Nanobody variants against ribonuclease VapC

The target is ribonuclease VapC from Alphaproteobacteria: MAGALLDTHALYWAVSGESRLSSQAVTVFGQSQTDGRLFISPISAWEMSLAAQKRVNALNFGNLSLEEWFSRARKQILFRPLPITQRIAIEAATVAKDTGHRDPADCYMIATARVRKIPVITRDAVILKIAASGYVSAIAC

The starting nanobody, numbered sequentially along the chain, is: QLQLVESGGGLVQAGGSMRLSCAASRNIMFYTTGWHRQAPGKQRELVAKIHHLKTDYADSVKGRFTISRDNTKNTVYLQMNSLKVEDTAVYYCAAYWIFSGETYWGQGTQVTVSS

This is the structural model for those sequences.
Amino acid sequence: MAGALLDTHALYWAVSGESRLSSQAVTVFGQSQTDGRLFISPISAWEMSLAAQKRVNALNFGNLSLEEWFSRARKQILFRPLPITQRIAIEAATVAKDTGHRDPADCYMIATARVRKIPVITRDAVILKIAASGYVSAIAC
Amino acid sequence: QLQLVESGGGLVQAGGSMRLSCAASRNIMFYTTGWHRQAPGKQRELVAKIHHLKTDYADSVKGRFTISRDNTKNTVYLQMNSLKVEDTAVYYCAAYWIFSGETYWGQGTQVTVSS
Repeated sequence: MAGALLDTHALYWAVSGESRLSSQAVTVFGQSQTDGRLFISPISAWEMSLAAQKRVNALNFGNLSLEEWFSRARKQILFRPLPITQRIAIEAATVAKDTGHRDPADCYMIATARVRKIPVITRDAVILKIAASGYVSAIAC
Repeated sequence: QLQLVESGGGLVQAGGSMRLSCAASRNIMFYTTGWHRQAPGKQRELVAKIHHLKTDYADSVKGRFTISRDNTKNTVYLQMNSLKVEDTAVYYCAAYWIFSGETYWGQGTQVTVSS
């Protein structure tokens, strides 16, 4: 059964309530939720934690801890975390070599999607360009 | 702002059926959506709600009403069967954003059940 992996920005946009999703992304979201196969990576928690630590324009969760933010987000959009396995970590290094793109978060996202054989839902132009070559499946949102 | 527009209301004989629709101005797949009704002289009450695949119904309509949602059409439906005179009310579509607690309402559609 199909499923999908949200990248960090897609997760944040979905929780914000903005309805800027493409019709294709809406379909993939709906089917993935029905099947219980809408996923996030723990890398998203890492990325959001770093964004919250910035000296300027730190990401603000209001009065919520990051754990509470994710708890509410999960209730809102019903996703499941996919753990980063040893297989995924090894694949992330291969992604960096194969694509020349060395951003660790992107490499882990792509590696997770490849190992699990699911698309990444993303607006990241770099990930979409890599996907255009067939290296990973992606849905522009 | 999310806008909700109800349709499908009108006059129906007791025992009959009617389907209400609620068109949303944007994607609603992540909202909790539902229907409330207000009979003359009564407070607005929850009729049915749906969030993902989980549905919830008022006791007075269980077995007779069915809520469903088409996320690709941004539309919520209420199928009303075995209608009773006591189902006469203005029916309102509602959407709830759990994260923020915000609620959006439609303008309502009249359902009148005649005996």

All structures and binding effects described here are computed predictions, not experimental measurements.

The first design puts lysine in place of Asn27 in the binder's CDR1. The starting nanobody has no reliable placement on the target, so the asparagine's partners are unknown. The mutation leaves predicted binding about as strong as before. The placement remains uncertain, and the starting sequence stays the working design.

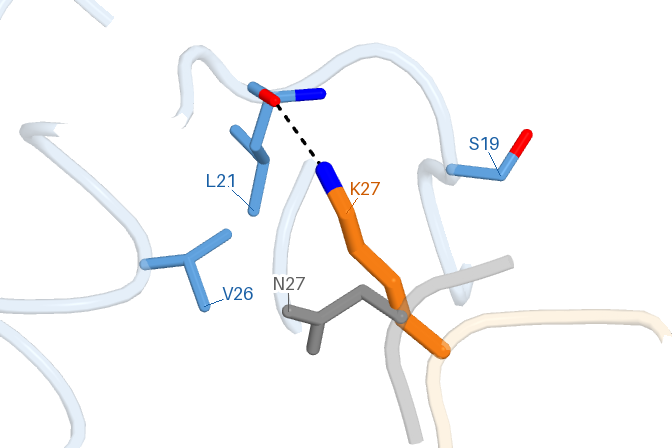
Lysine (orange) in place of binder Asn27 (gray), with target Ser19, Leu21 and Val26 (blue). The close-ups each come from a single predicted structure, whose polar contacts are dashed; the text counts only contacts that most of the models share.

Next comes isoleucine in place of Trp97 in CDR3, another residue without assignable contacts. Following this mutation, predicted binding is enhanced, and the variant becomes the working design. The nanobody now takes a defined position, although Ile97 only grazes target Gln76. Removing an obstructive ring may matter more than anything isoleucine adds.

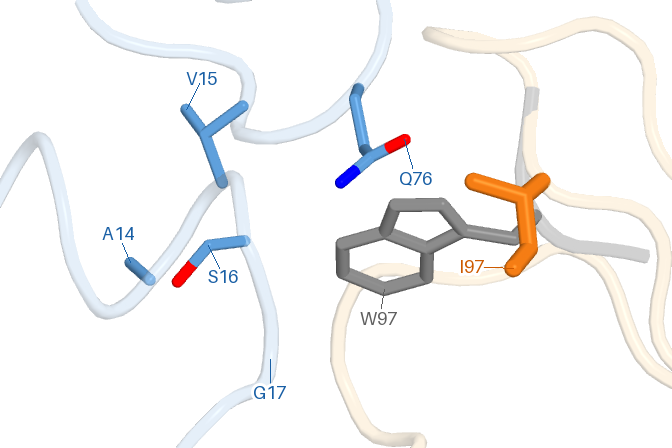
Isoleucine in place of binder Trp97, with target Ala14 to Gly17 and Gln76.

Valine goes in place of Phe99, a CDR3 residue that rests against target Val15, Leu64, Trp69, Arg72 and Ala73 and hydrogen-bonds through its backbone to Arg72 and Gln76. This variant's predicted binding is far stronger than the working design's, and it is carried forward. Valine keeps all those partners except Leu64. Binder Ile98 gains packing on target Arg72 and a backbone hydrogen bond to Gln76, binder Asn27 reaches target Leu21, and binder Tyr31 eases off Gln76. The smaller side chain probably lets CDR3 settle against the target helix.

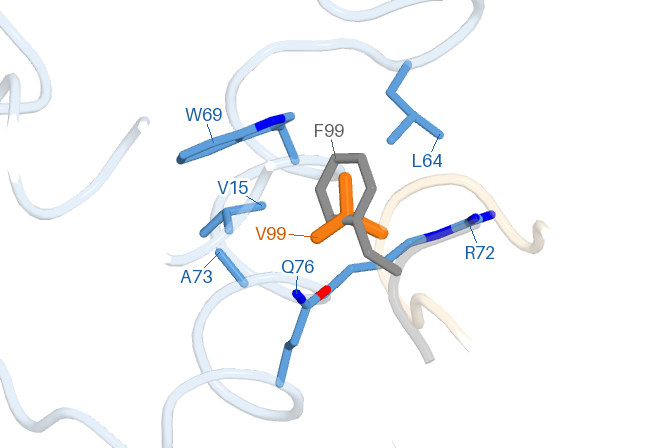
Valine in place of binder Phe99, with target Val15, Leu64, Trp69, Arg72, Ala73 and Gln76.

A CDR1 design combines tyrosine in place of Asn27, threonine in place of Phe30 and asparagine in place of Tyr31. On the target, Asn27 touches Leu21, Phe30 lies against Ala14, Phe29, Gln33 and Ile77, and Tyr31 meets Gly17. The mutations render the binder far less potent in the prediction and are dropped. Thr30 and Asn31 form new hydrogen bonds, but position 30 loses target Gln33, and binder His52 loses packing on target Gly30 and a bond to Thr34. Polar contacts may be poor compensation for the aromatic rings, though no mutation is isolated.

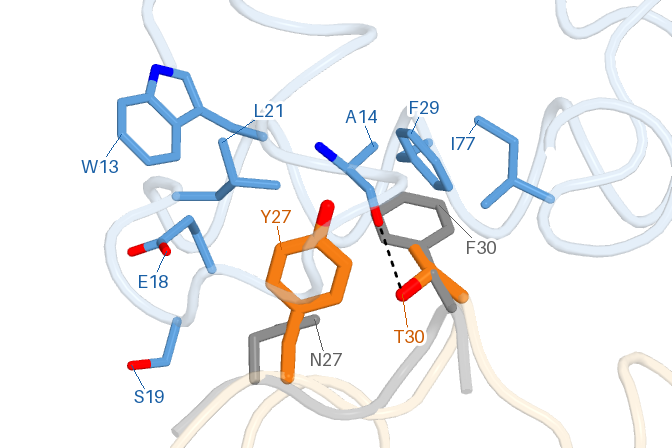
Threonine in place of binder Phe30 and tyrosine in place of Asn27, with target residues including Ala14, Leu21, Phe29 and Ile77.

Another design has leucine in place of Met29 in CDR1, with leucine in place of His52 and aspartate in place of Leu53 in CDR2. Met29 contacts target Val26 and Phe29, and Leu53 contacts target Thr34. His52 sits against target Gly30, Gln33, Thr34 and Leu78, hydrogen-bonding to Gln33 and Thr34. With these mutations, modelled binding is reduced, and none is kept. Leu29 retains its partners and Asp53 bonds to Thr34, but Leu52 keeps only packing on Gln33 and Leu78. The loss of histidine's hydrogen bonds plausibly contributes.

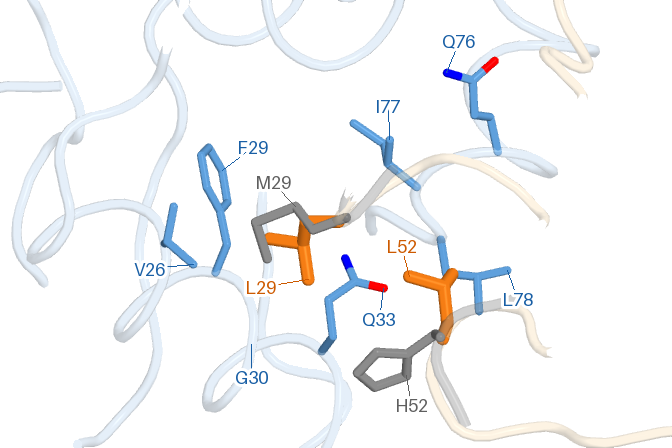
Leucines in place of binder His52 and Met29, with target residues including Val26, Phe29, Gln33 and Leu78.

Tyrosine in place of Asn27 and asparagine in place of Tyr31 return, now with tyrosine in place of Ile97. Asn27 and Tyr31 lean on target Leu21 and Gly17 respectively, while Ile97 brushes target Val15 and Gln76. Computed binding is weaker than that of the working design, which stands. Tyr27 spreads over target Ser19, Leu21 and Val26 and bonds to the Leu21 backbone, but Asn31 and Tyr97 make only glancing contact. Binder His52 loses packing on target Gly30 and its bond to Gln33, so gains in CDR1 may come at CDR2's expense.

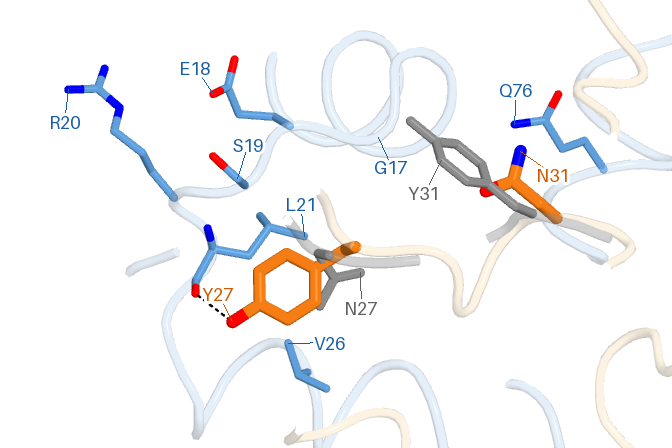
Tyrosine in place of binder Asn27 and asparagine in place of Tyr31, with target Gly17 to Leu21, Val26 and Gln76.

Histidine is tried in place of Tyr31, whose ring lies on target Gly17. The mutation makes the binder neither clearly more nor less potent in the prediction, and tyrosine stays. His31 hardly reaches Gly17, which suggests that close packing there matters little and another ring can serve.

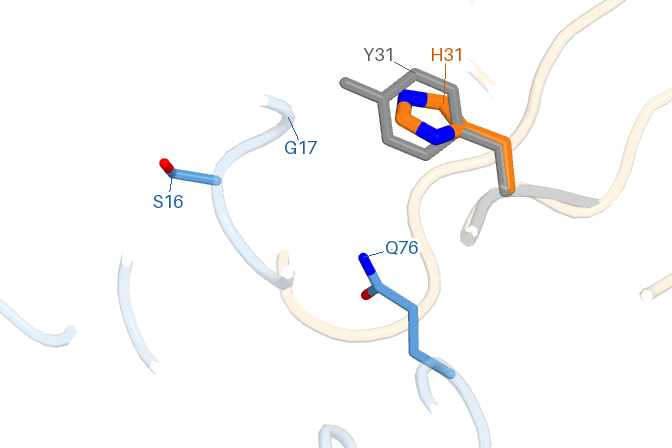
Histidine in place of binder Tyr31, with target Ser16, Gly17 and Gln76.

Leucine in place of Met29 now appears alone, changing the residue that covers target Val26 and Phe29. Following the mutation, predicted binding is reduced, so methionine remains. Leu29 holds Phe29 but loses Val26. Binder His52 also leaves target Gly30, while binder Asn27 gains a bond to the target's Ser19 backbone. Methionine's longer, flexible chain probably fits this helix face better than branched leucine.

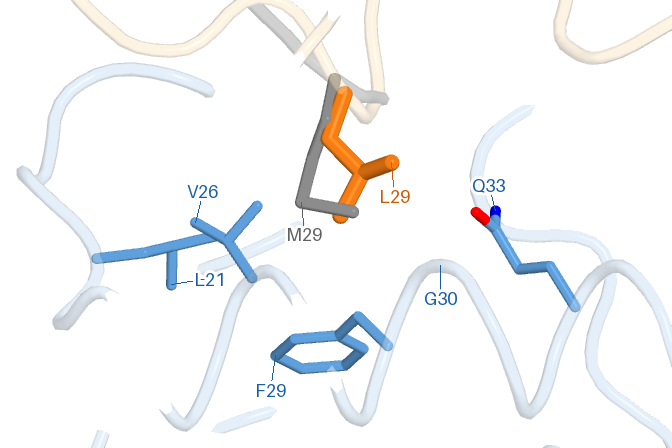
Leucine in place of binder Met29, with target Leu21, Val26, Phe29, Gly30 and Gln33.

In CDR2, leucine goes in place of His51, which rests on target Gln76 and hydrogen-bonds to the backbone of Lys75 and Gln76. This variant's modelled binding is far weaker than the working design's, and it is set aside. Leu51 only skims those residues, and binder His52 shifts from target Gly30 and Gln33 toward Gln76 and Ile77. This site beside exposed backbone may need a polar side chain.

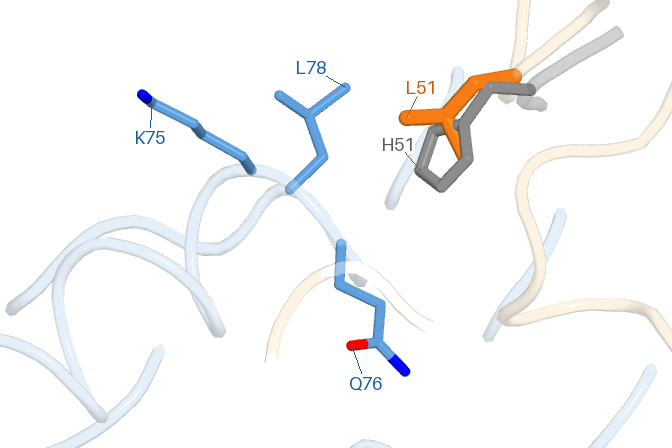
Leucine in place of binder His51, with target Lys75, Gln76 and Leu78.

Serine in place of Leu53 alters the CDR2 residue lying against target Thr34. It renders the binder less potent in the prediction and is not kept. Ser53 finds no lasting partner, and binder His52 loses packing on target Gly30 and a bond to Thr34. Leucine's nonpolar bulk likely helps seat the loop.

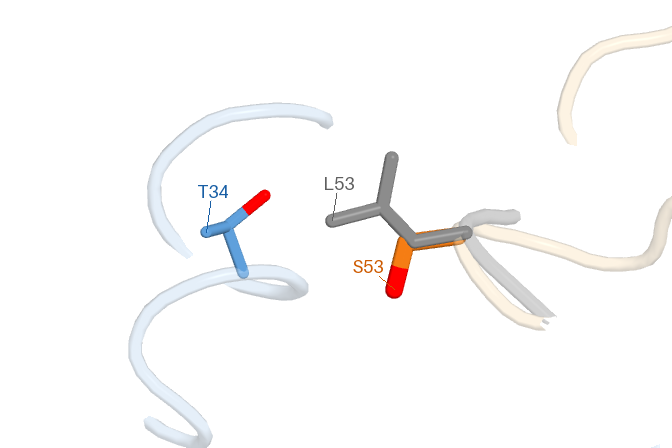
Serine in place of binder Leu53, with target Thr34.

Methionine goes in place of Phe30, the CDR1 ring among target Ala14, Phe29, Gln33 and Ile77. After this mutation, computed binding is reduced, and the working design is unchanged. Met30 keeps Ala14 and Ile77 and adds a backbone bond to target Gln76, but loses Phe29 and Gln33. Binder Val99 also loses target Trp69. An aromatic ring seems to fill this largely hydrophobic patch better.

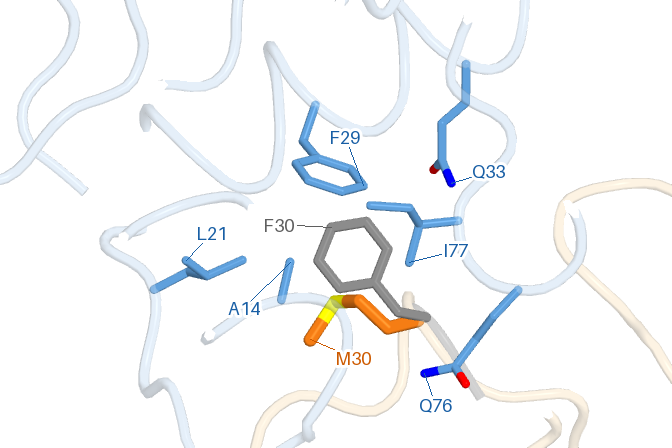
Methionine in place of binder Phe30, with target residues including Ala14, Phe29, Gln33 and Ile77.

Glycine in place of Tyr31 removes the side chain that meets target Gly17. Predicted binding is far weaker than that of the working design, which keeps tyrosine. Gly31 only grazes target Gln76, binder Phe30 gains a backbone bond to that residue, and binder Val99 loses target Trp69. Since histidine serves with little contact, the cost may come from glycine loosening CDR1.

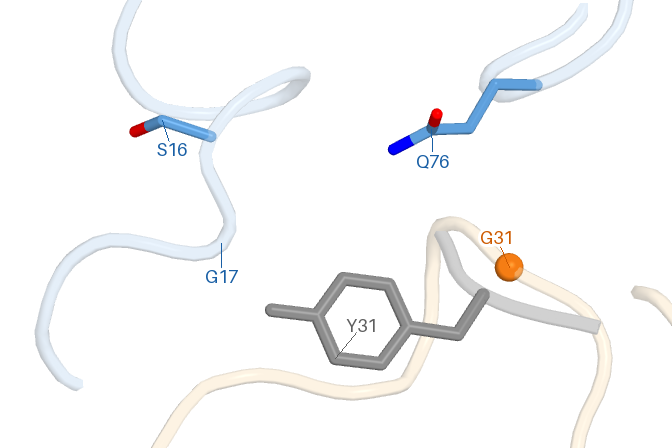
Glycine in place of binder Tyr31, with target Ser16, Gly17 and Gln76.

The next design has tyrosine in place of Phe30 and asparagines in place of His51 and His52. Phe30 occupies the patch around target Phe29, His51 bonds to the backbone of target Lys75 and Gln76, and His52 bonds to target Gln33 and Thr34. Together the mutations render the binder more potent in the prediction, and this becomes the working design.

Tyr30 keeps target Ala14, Phe29 and Ile77, trades Gln33 for Gly17 and Leu21, and hydrogen-bonds to the Ser19 backbone, while its own backbone bonds to Gln76. Asn51 gives up histidine's bonds and rests on target Leu78. Asn52 hydrogen-bonds with target Gly30, Gln33 and Thr34. Binder Arg26, Asn27 and Met29 gain bonds to target Ser16, Leu21 and Gln33 respectively, while binder Val99 loses target Trp69. The wider polar network may explain the gain, but no single mutation can be credited.

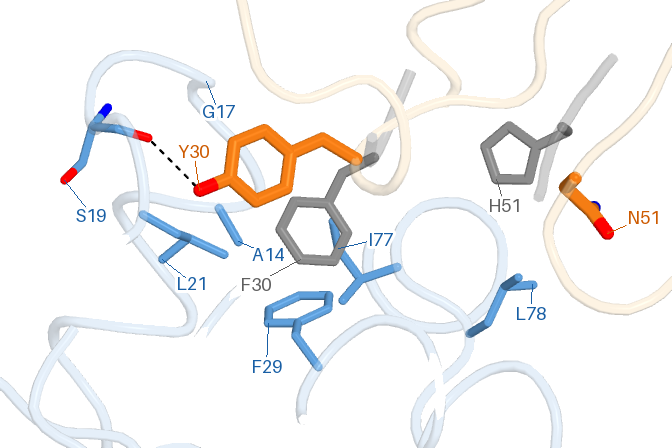
Tyrosine in place of binder Phe30 and asparagine in place of His51, with target residues including Ala14, Ser19, Phe29, Ile77 and Leu78.

Aspartate in place of Asn27 is combined with proline in place of Tyr31 and leucine in place of Asn51. Asn27 lies along target Arg20 and Leu21, bonding to the latter's backbone, Tyr31 now just brushes target Gly17 and Gln76, and Asn51 touches target Leu78. Following these mutations, predicted binding is greatly reduced, and they are discarded. The nanobody has no dependable placement, so contacts cannot explain the result. Proline may distort CDR1, and leucine again makes position 51 nonpolar.

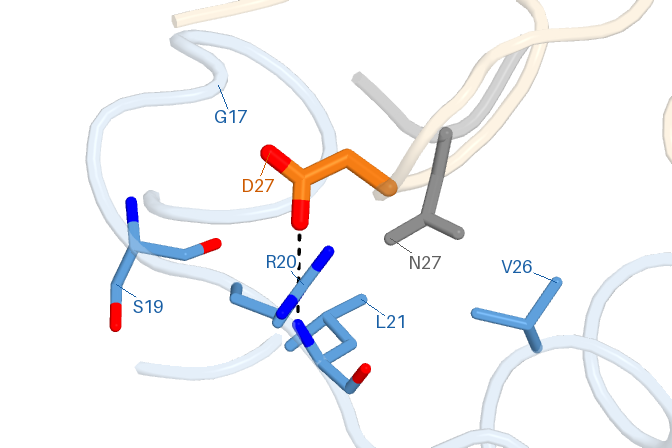
Aspartate in place of binder Asn27, with target Gly17, Ser19, Arg20, Leu21 and Val26.

Glycine in place of Tyr31 is also tried in this working design, where the tyrosine only skims target Gly17 and Gln76. The variant's modelled binding is far weaker than the working design's, and tyrosine is retained. Gly31 faintly touches Gln76. Binder Arg26 loses its bond to target Ser16 and its packing on Gly17, and binder Met29 loses packing on target Gln33. These losses along CDR1 suggest that the ring supports the loop's shape.

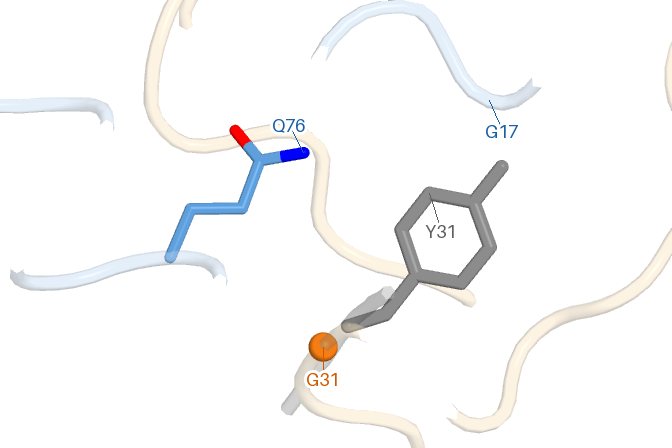
Glycine in place of binder Tyr31, with target Gly17 and Gln76.

The best design of the series carries Tyr30, Asn51, Asn52, Ile97 and Val99. It has a confidently modelled interface and is predicted to bind far better than the start. Its sequence is: QLQLVESGGGLVQAGGSMRLSCAASRNIMYYTTGWHRQAPGKQRELVAKINNLKTDYADSVKGRFTISRDNTKNTVYLQMNSLKVEDTAVYYCAAYIIVSGETYWGQGTQVTVSS

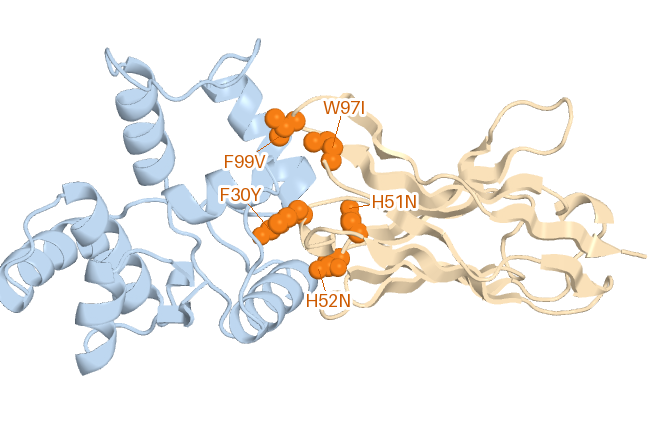
The final complex, with the target pale blue, the binder pale orange and side chains that differ from the start as orange spheres.

The predictions favor a binder that engages VapC with all three loops. In CDR3, they prefer compact aliphatic residues to large rings at 97 and 99, with Ile98 and Val99 supplying packing and backbone hydrogen bonds along target Arg72 to Gln76. In CDR1, they favor methionine at 29 against target Val26 and Phe29, an aromatic at 30 among target Ala14, Phe29 and Ile77, and a ring at 31 despite its slight contact. Binder Ser25, Arg26 and Asn27 add hydrogen bonds along target Ser16 to Leu21. In CDR2, they favor polar residues at 51 and 52, with the asparagines supported only together and alongside Tyr30, and leucine at 53, which ends up against target Leu78. They argue against glycine at 31, leucine at 29 or 51, methionine at 30 and serine at 53.